# Substitutions in a nanobody against UPF0235 protein ENR92_05010

The target is UPF0235 protein ENR92_05010 from a Deltaproteobacteria bacterium.

Target sequence: MARTFWVNVKPRARREAVVRRAQDEFLVTIHAPPADGEANRRLIELLAEFFHTAKSNIRILRGQKSRRKLIQVD

Starting nanobody, numbered sequentially rather than by an antibody scheme: QVQLVESGGGLVQPGGSLRLSCAASRSISSFLVVGWYRQAPGKERESVASHIRGRPPRYADSVKGRFTISRDNAKNTVYLQMNSLKPEDTAVYYCTTIDFSSLEKSWGQGTQVTVSS

Predicted structure:
């Protein structure tokens, strides 16, 4: 059914990437600064592209304001 | 690591049909996502069709109504049925998967589809 995993977000990065670090853990680098929900919006876009799915299938379950986030793909 | 082998590409006239196959080295019931990308010469790779477990398939606007993604679990194979083919469908088509357990994304080597009169 749904799959959950951890993401560590690195904002203000020179390159954007989604990198699998472990079975349940990704590093996501994002151009956007960490504030104002902009990083979260871009994070969801990058994950949707990576998982080949719609943005509506990607949810932040925990860590909305934290660099370490629990994500669900549904 | 999952191995994916695409087949079924070739040369076809406009209006024709092809069915692409993607044979997987493990049970496809273990995949969270199966999908097809394509890349034409000089262009970026684009999503064509995808199927996330438990959801309806999704398609690029350019192929809706013409292409159908499907699975055969008994054969460990993902298919892309391509109907009403157009010259702009000419590309290398890649099968992709994401494993449910590991979240590893895998790609096949690709199969060439050429639509030309």

All structures and binding outcomes here are predictions from modeled complexes, not measurements.

1. Does binding go up, go down or stay flat with R53S and P57I? Down, by prediction. In the binder's CDR2, Arg53 only grazes target Met1 and Pro57 has no consistent partner, yet the variant has no reliable pose. These contacts do not explain the drop, though losing a rigid proline may reshape the loop. The starting design remains the template, the best so far on which substitutions are made.

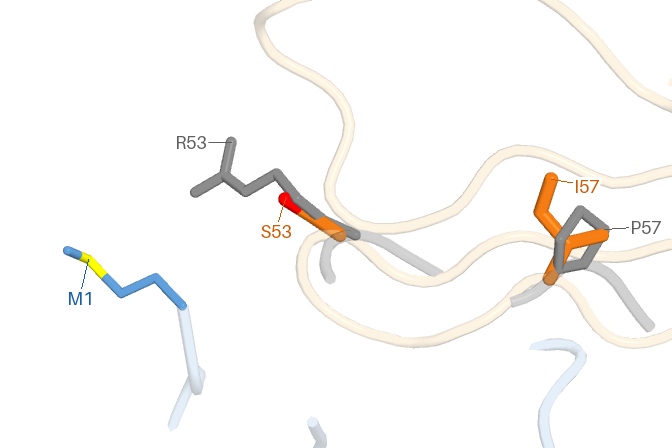
R53S and P57I near target Met1, with old side chains gray, new ones orange and target residues blue. These views use one predicted model apiece and draw its polar contacts as dashes; the text counts only contacts that most of the models share.

2. Gain, loss or no change from I52L and F100Y? A predicted gain. In CDR2, Ile52 rests against target Asp74, whereas Leu52 also reaches Asn57 and Val73. In CDR3, Tyr100 keeps the packing and backbone hydrogen bond that Phe100 makes with target Arg3, and trades contact with Met1 for a hydrogen bond to the backbone of Ala2. Elsewhere, binder Arg58 meets target Thr53, and binder Tyr37 loses its bond to the backbone of target Glu49. Leucine's shape, tyrosine's hydroxyl or both may be responsible. Both substitutions enter the template.

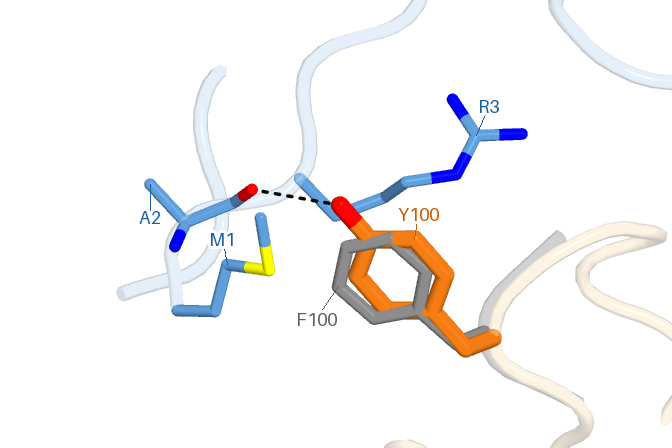
F100Y with target Met1, Ala2 and Arg3.

3. If we swap in S50N and S102Q, does the binder hold on any differently? Yes, its predicted hold is far weaker. Binder Ser50 lies against target His52 and hydrogen-bonds to its backbone, while binder Ser102 makes a backbone hydrogen bond with target Arg20. The variant cannot be placed with confidence. Asparagine may crowd a spot that suits a small serine, but its effect cannot be separated from the glutamine's.

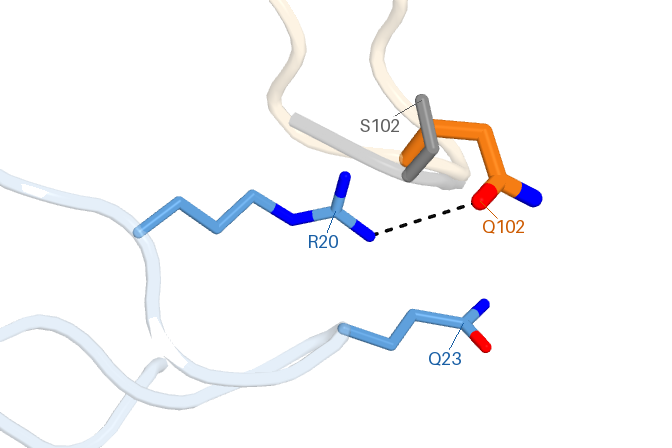
S102Q with target Arg20 and Gln23.

4. Are L52F and L103R a good idea or a bad idea for binding? A bad idea, as predicted binding drops sharply. Binder Leu52 fits against target Asn57, Val73 and Asp74, and binder Leu103 against target Arg3, Phe5 and Phe26. No dependable pose remains. Arginine would bring a positive charge into an aromatic patch beside another arginine, and phenylalanine may be too bulky at position 52.

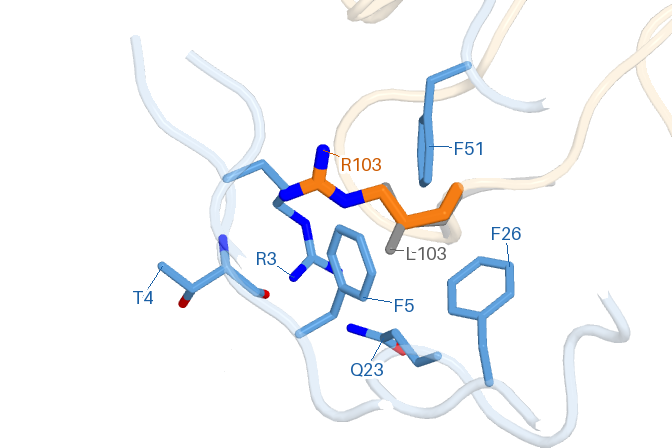
L103R laid onto the template's pose, with target Arg3, Phe5, Phe26 and Phe51.

5. True or false: L52S would cost the binder some binding. True, it is predicted to bind less well. Ser52 merely brushes target Thr53 and Asp74, giving up leucine's packing. Binder Leu32 also leaves target Phe51, and binder Arg55 loses its bond to the backbone of target Asp74. New contacts from binder Ser101 to target Gln23 and binder Leu103 to target Phe51 do not compensate. This lone substitution suggests that position 52 needs enough nonpolar bulk to reach the target.

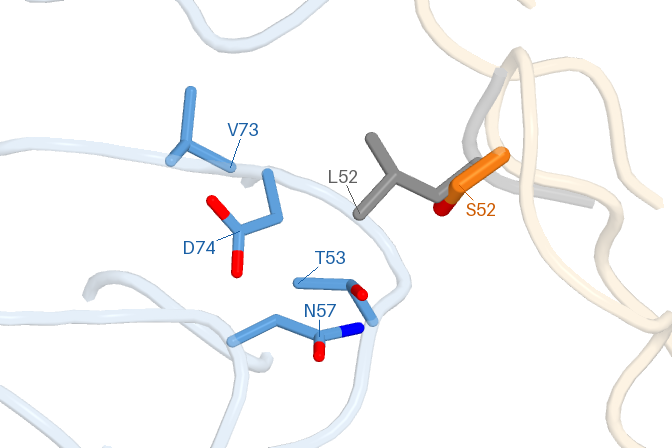
L52S with target Thr53, Asn57, Val73 and Asp74.

6. Up, down or flat: how do V33T and S101A affect binding? Up, in the prediction. In CDR1, Val33 only skims target Phe51 and His52. Threonine is similar in shape but has a hydroxyl, and Thr33 hydrogen-bonds to the backbone of Phe51 while packing against His52. Binder Ala101 keeps serine's backbone bond with target Arg3, and binder Tyr37 regains its bond to target Glu49. The new hydroxyl is a plausible cause, though it is not tested alone. The template takes both substitutions.

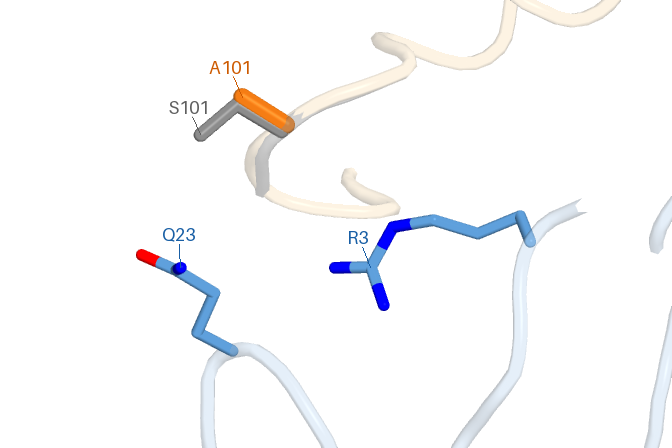
S101A with target Arg3 and Gln23.

7. Do S102E and E104D bring a gain, a loss or no change? A large predicted loss. Binder Glu102 retains serine's backbone bond with target Arg20, and binder Asp104 forms a salt bridge with that arginine, which Glu104 hardly reaches in the template. The contacts do not account for the loss, and they show that a new salt bridge need not mean a better design.

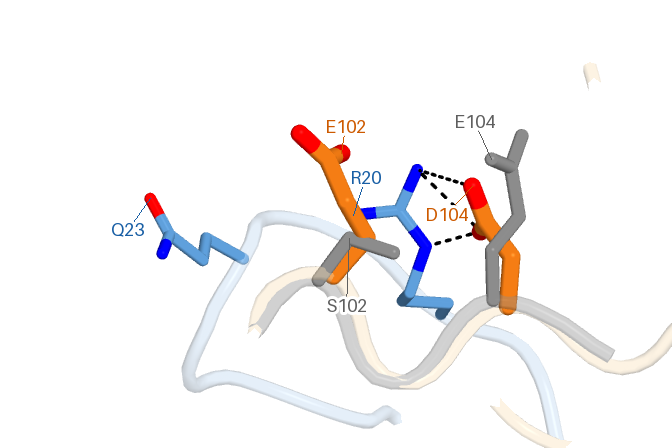
S102E and E104D with target Arg20 and Gln23.

8. Does the binder hold on any differently with I98V? Yes, it is predicted to hold on better. In CDR3, Ile98 touches target Phe50 and Phe51, while the shorter Val98 keeps only Phe51. Binder Leu32 now reaches target Val73 and binder Leu103 reaches target Phe51, although binder Thr33 stops packing against target His52. Trimming one carbon may let the neighboring leucines settle closer. Val98 joins the template.

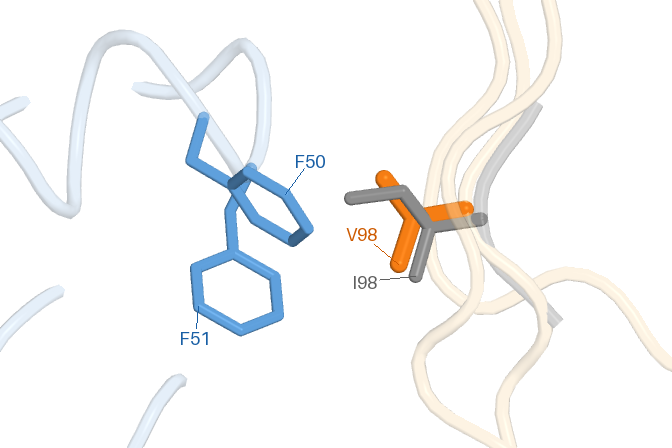
I98V with target Phe50 and Phe51.

9. L32H with L52Y: good idea or bad idea? Bad, since predicted affinity falls steeply. In CDR1, Leu32 sits against target Arg3, Phe51 and Val73, but His32 finds no lasting partner. Binder Tyr52 abandons target Asn57, Val73 and Asp74 and only grazes Met1. Binder Thr33 and Tyr100 lose their bonds to the backbones of target Phe51 and Ala2, and Tyr100 shifts its packing from target Arg3 to Phe51 and Val73. One or both of the more polar rings apparently disturb the fit well beyond their own sites.

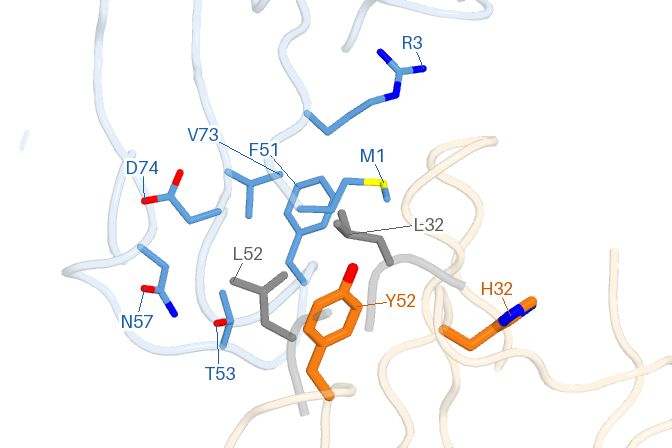
L32H and L52Y with target Met1, Arg3, Phe51, Asn57, Val73 and Asp74.

10. True or false: R58V and Y100D would weaken binding. True, and the predicted loss is large. Binder Arg58 leans on target Ala54, and binder Tyr100 engages target Ala2 and Arg3. The variant has no convincing pose. Aspartate might seem a natural partner for Arg3, but it lacks tyrosine's reach and flat packing surface. The shorter side chain at position 58 may also contribute.

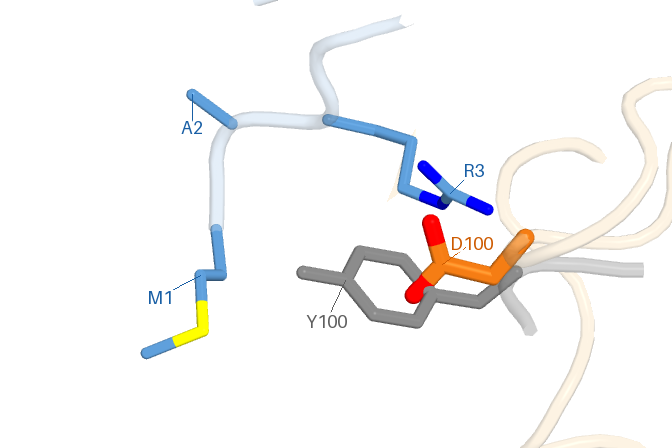
Y100D laid onto the template's pose, with target Met1, Ala2 and Arg3.

11. Is binding up, down or flat with R53P and R55S? Down, as modeled. Binder Pro53 brushes target Met1 just as arginine does. Binder Arg55 packs against target Asp74 and hydrogen-bonds to its backbone, whereas Ser55 makes only faint contact with Asn57 and Asp74. The cause could be lost length or charge at position 55, or proline's constraint on the CDR2 backbone.

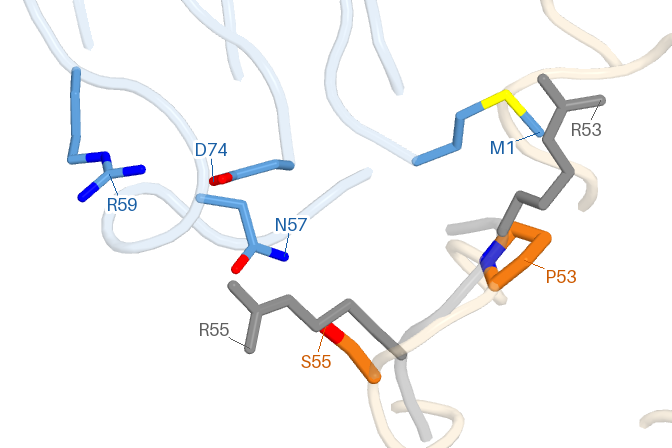
R53P and R55S with target Met1, Asn57, Arg59 and Asp74.

12. Gain, loss or no change from L32S and T96Y? A heavy loss is predicted. In the template, Leu32 covers target Arg3, Phe51 and Val73, and Thr96 in CDR3 hydrogen-bonds to target His52. The variant's placement is uncertain. Serine removes nonpolar surface, while tyrosine may not fit where a small hydroxyl meets the histidine, so either could be at fault.

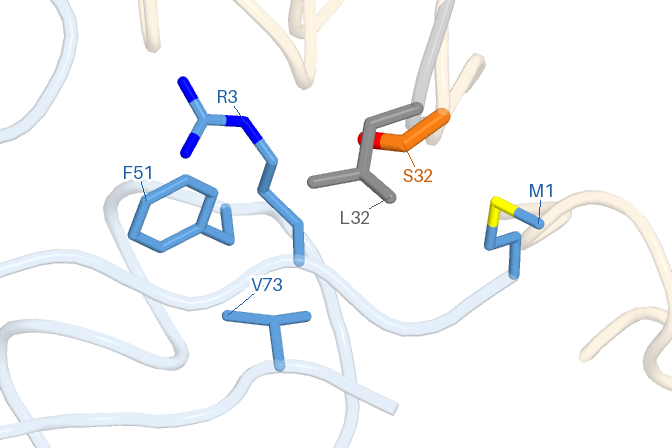
L32S laid onto the template's pose, with target Met1, Arg3, Phe51 and Val73.

13. If we swap in S102T, does the binder's hold change? Not really, it is predicted to be about the same. Binder Thr102 makes the same backbone hydrogen bond with target Arg20 as serine, and the extra methyl group seems to be tolerated without adding anything. The template keeps Ser102.

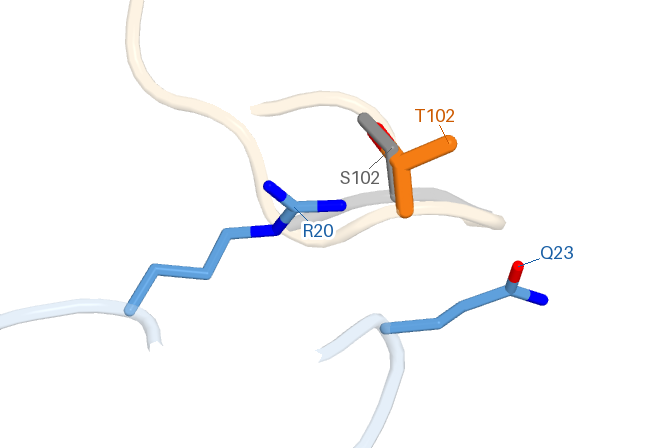
S102T with target Arg20 and Gln23.

14. Is it a good or a bad idea to combine G35R and L103R? A bad one, with far weaker predicted binding. Binder Gly35 lies just within reach of target His52, and binder Leu103 nestles among target Arg3, Phe5, Phe26 and Phe51. No trustworthy pose emerges. There may be no room for arginine at position 35. Both designs carrying L103R fare badly, which casts suspicion on it, although neither isolates it.

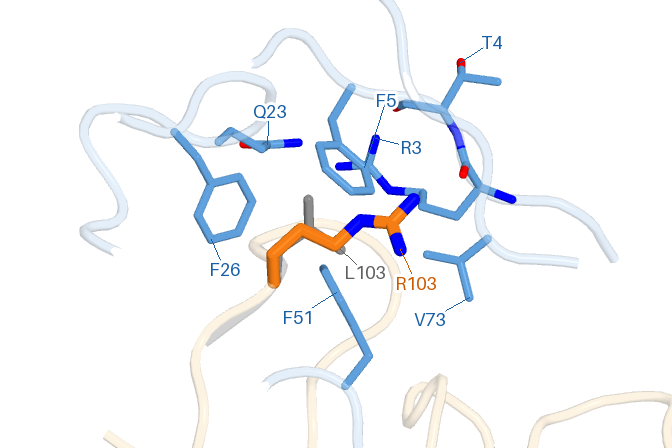
L103R laid onto the template's pose, with target Arg3, Phe5, Phe26, Phe51 and Val73.

15. True or false: R55Y and L103W would cost some binding. True, a great deal by prediction. The variant lacks a reliable pose, leaving no clear counterpart to binder Arg55's bond with target Asp74 or binder Leu103's fit among the target's phenylalanines. Tryptophan is hydrophobic but may be too large for that patch, and tyrosine removes a positive charge near Asp74.

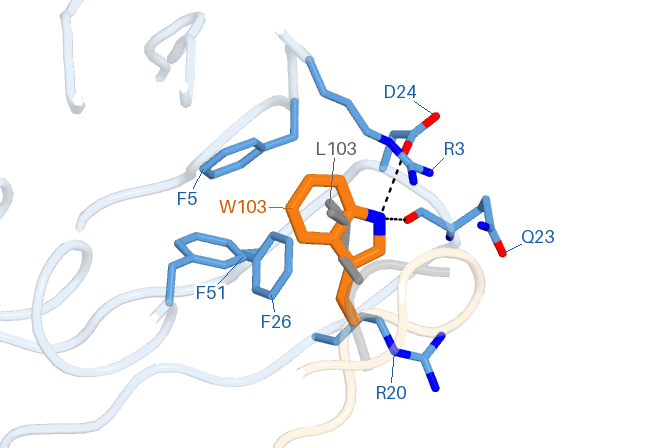
L103W with target Arg3, Phe5, Arg20, Phe26 and Phe51.

16. Up, down or flat for T33L? Far down, in the prediction. Binder Thr33 hydrogen-bonds to the backbone of target Phe51, and with Leu33 the complex cannot be modeled confidently. Leucine lacks the hydroxyl, but so does the original valine, which allows a defined pose. Leucine's greater size or different branching is therefore probably part of the problem.

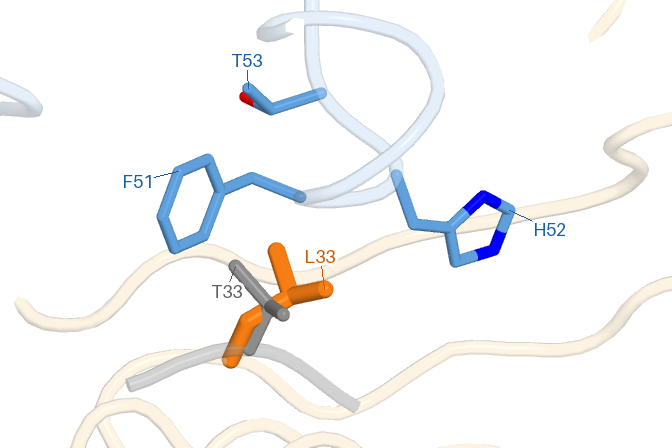
T33L with target Phe51, His52 and Thr53.

17. Gain, loss or no change from L32I and R55K? Essentially no predicted change. Binder Ile32 only skims target Met1, Arg3 and Val73 in place of leucine's firmer packing. Binder Lys55 loses arginine's bond to target Asp74, lightly touching it and Asn57. Binder Thr33 gains packing against target Phe51 and His52, which may compensate. Keeping the aliphatic character and the charge may matter more here than keeping the exact contacts. The template is unchanged.

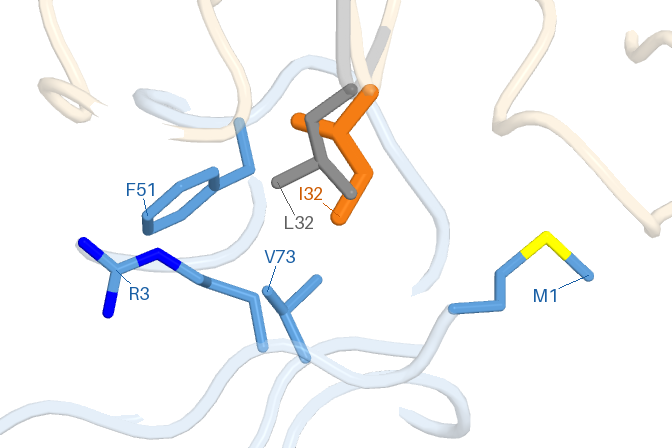
L32I with target Met1, Arg3, Phe51 and Val73.

The best overall is design 8, which carries V33T, I52L, I98V, F100Y and S101A. Its interface is modeled with confidence, and it is predicted to bind far better than the starting nanobody.

Final sequence: QVQLVESGGGLVQPGGSLRLSCAASRSISSFLTVGWYRQAPGKERESVASHLRGRPPRYADSVKGRFTISRDNAKNTVYLQMNSLKPEDTAVYYCTTVDYASLEKSWGQGTQVTVSS

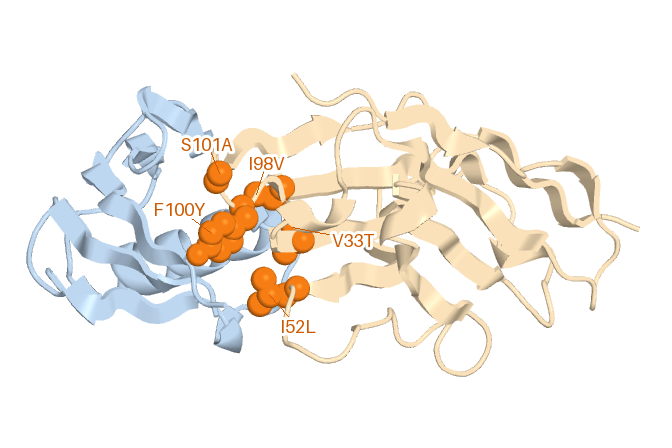
The final complex, with the target pale blue, the binder pale orange and side chains that differ from the start as orange spheres.

The predictions favor medium-sized aliphatic side chains against this target's nonpolar surface. Binder Leu32, Val98 and Leu103 gather around target Phe51, with Leu103 also meeting Phe5 and Phe26, while binder Leu52 covers target Asn57, Val73 and Asp74. Single substitutions support valine over isoleucine at position 98 and leucine over serine at position 52.

Around target Phe51 and His52, the favored design makes hydrogen bonds through small hydroxyl residues: Thr33, Ser47, Ser50 and Thr96. Its CDR3 residues Tyr100, Ala101 and Ser102 form backbone bonds with target Arg3 or Arg20, the tyrosine also bonds to target Ala2, and threonine serves about as well at 102. Among the binder's charged residues, Arg55 meets target Asp74, Glu104 forms a salt bridge with target Arg20 in the final model, and Lys105 bonds to the backbones of target Glu49 and Phe50.

The predictions argue directly against leucine at binder position 33 and serine at 52. With less certainty, because the substitutions come in pairs, they also disfavor aromatic rings at 52, polar residues at 32, arginine or tryptophan at 103, aspartate at 100, long polar side chains at 102, and larger residues at 35, 50 and 96, where the binder closes around target His52.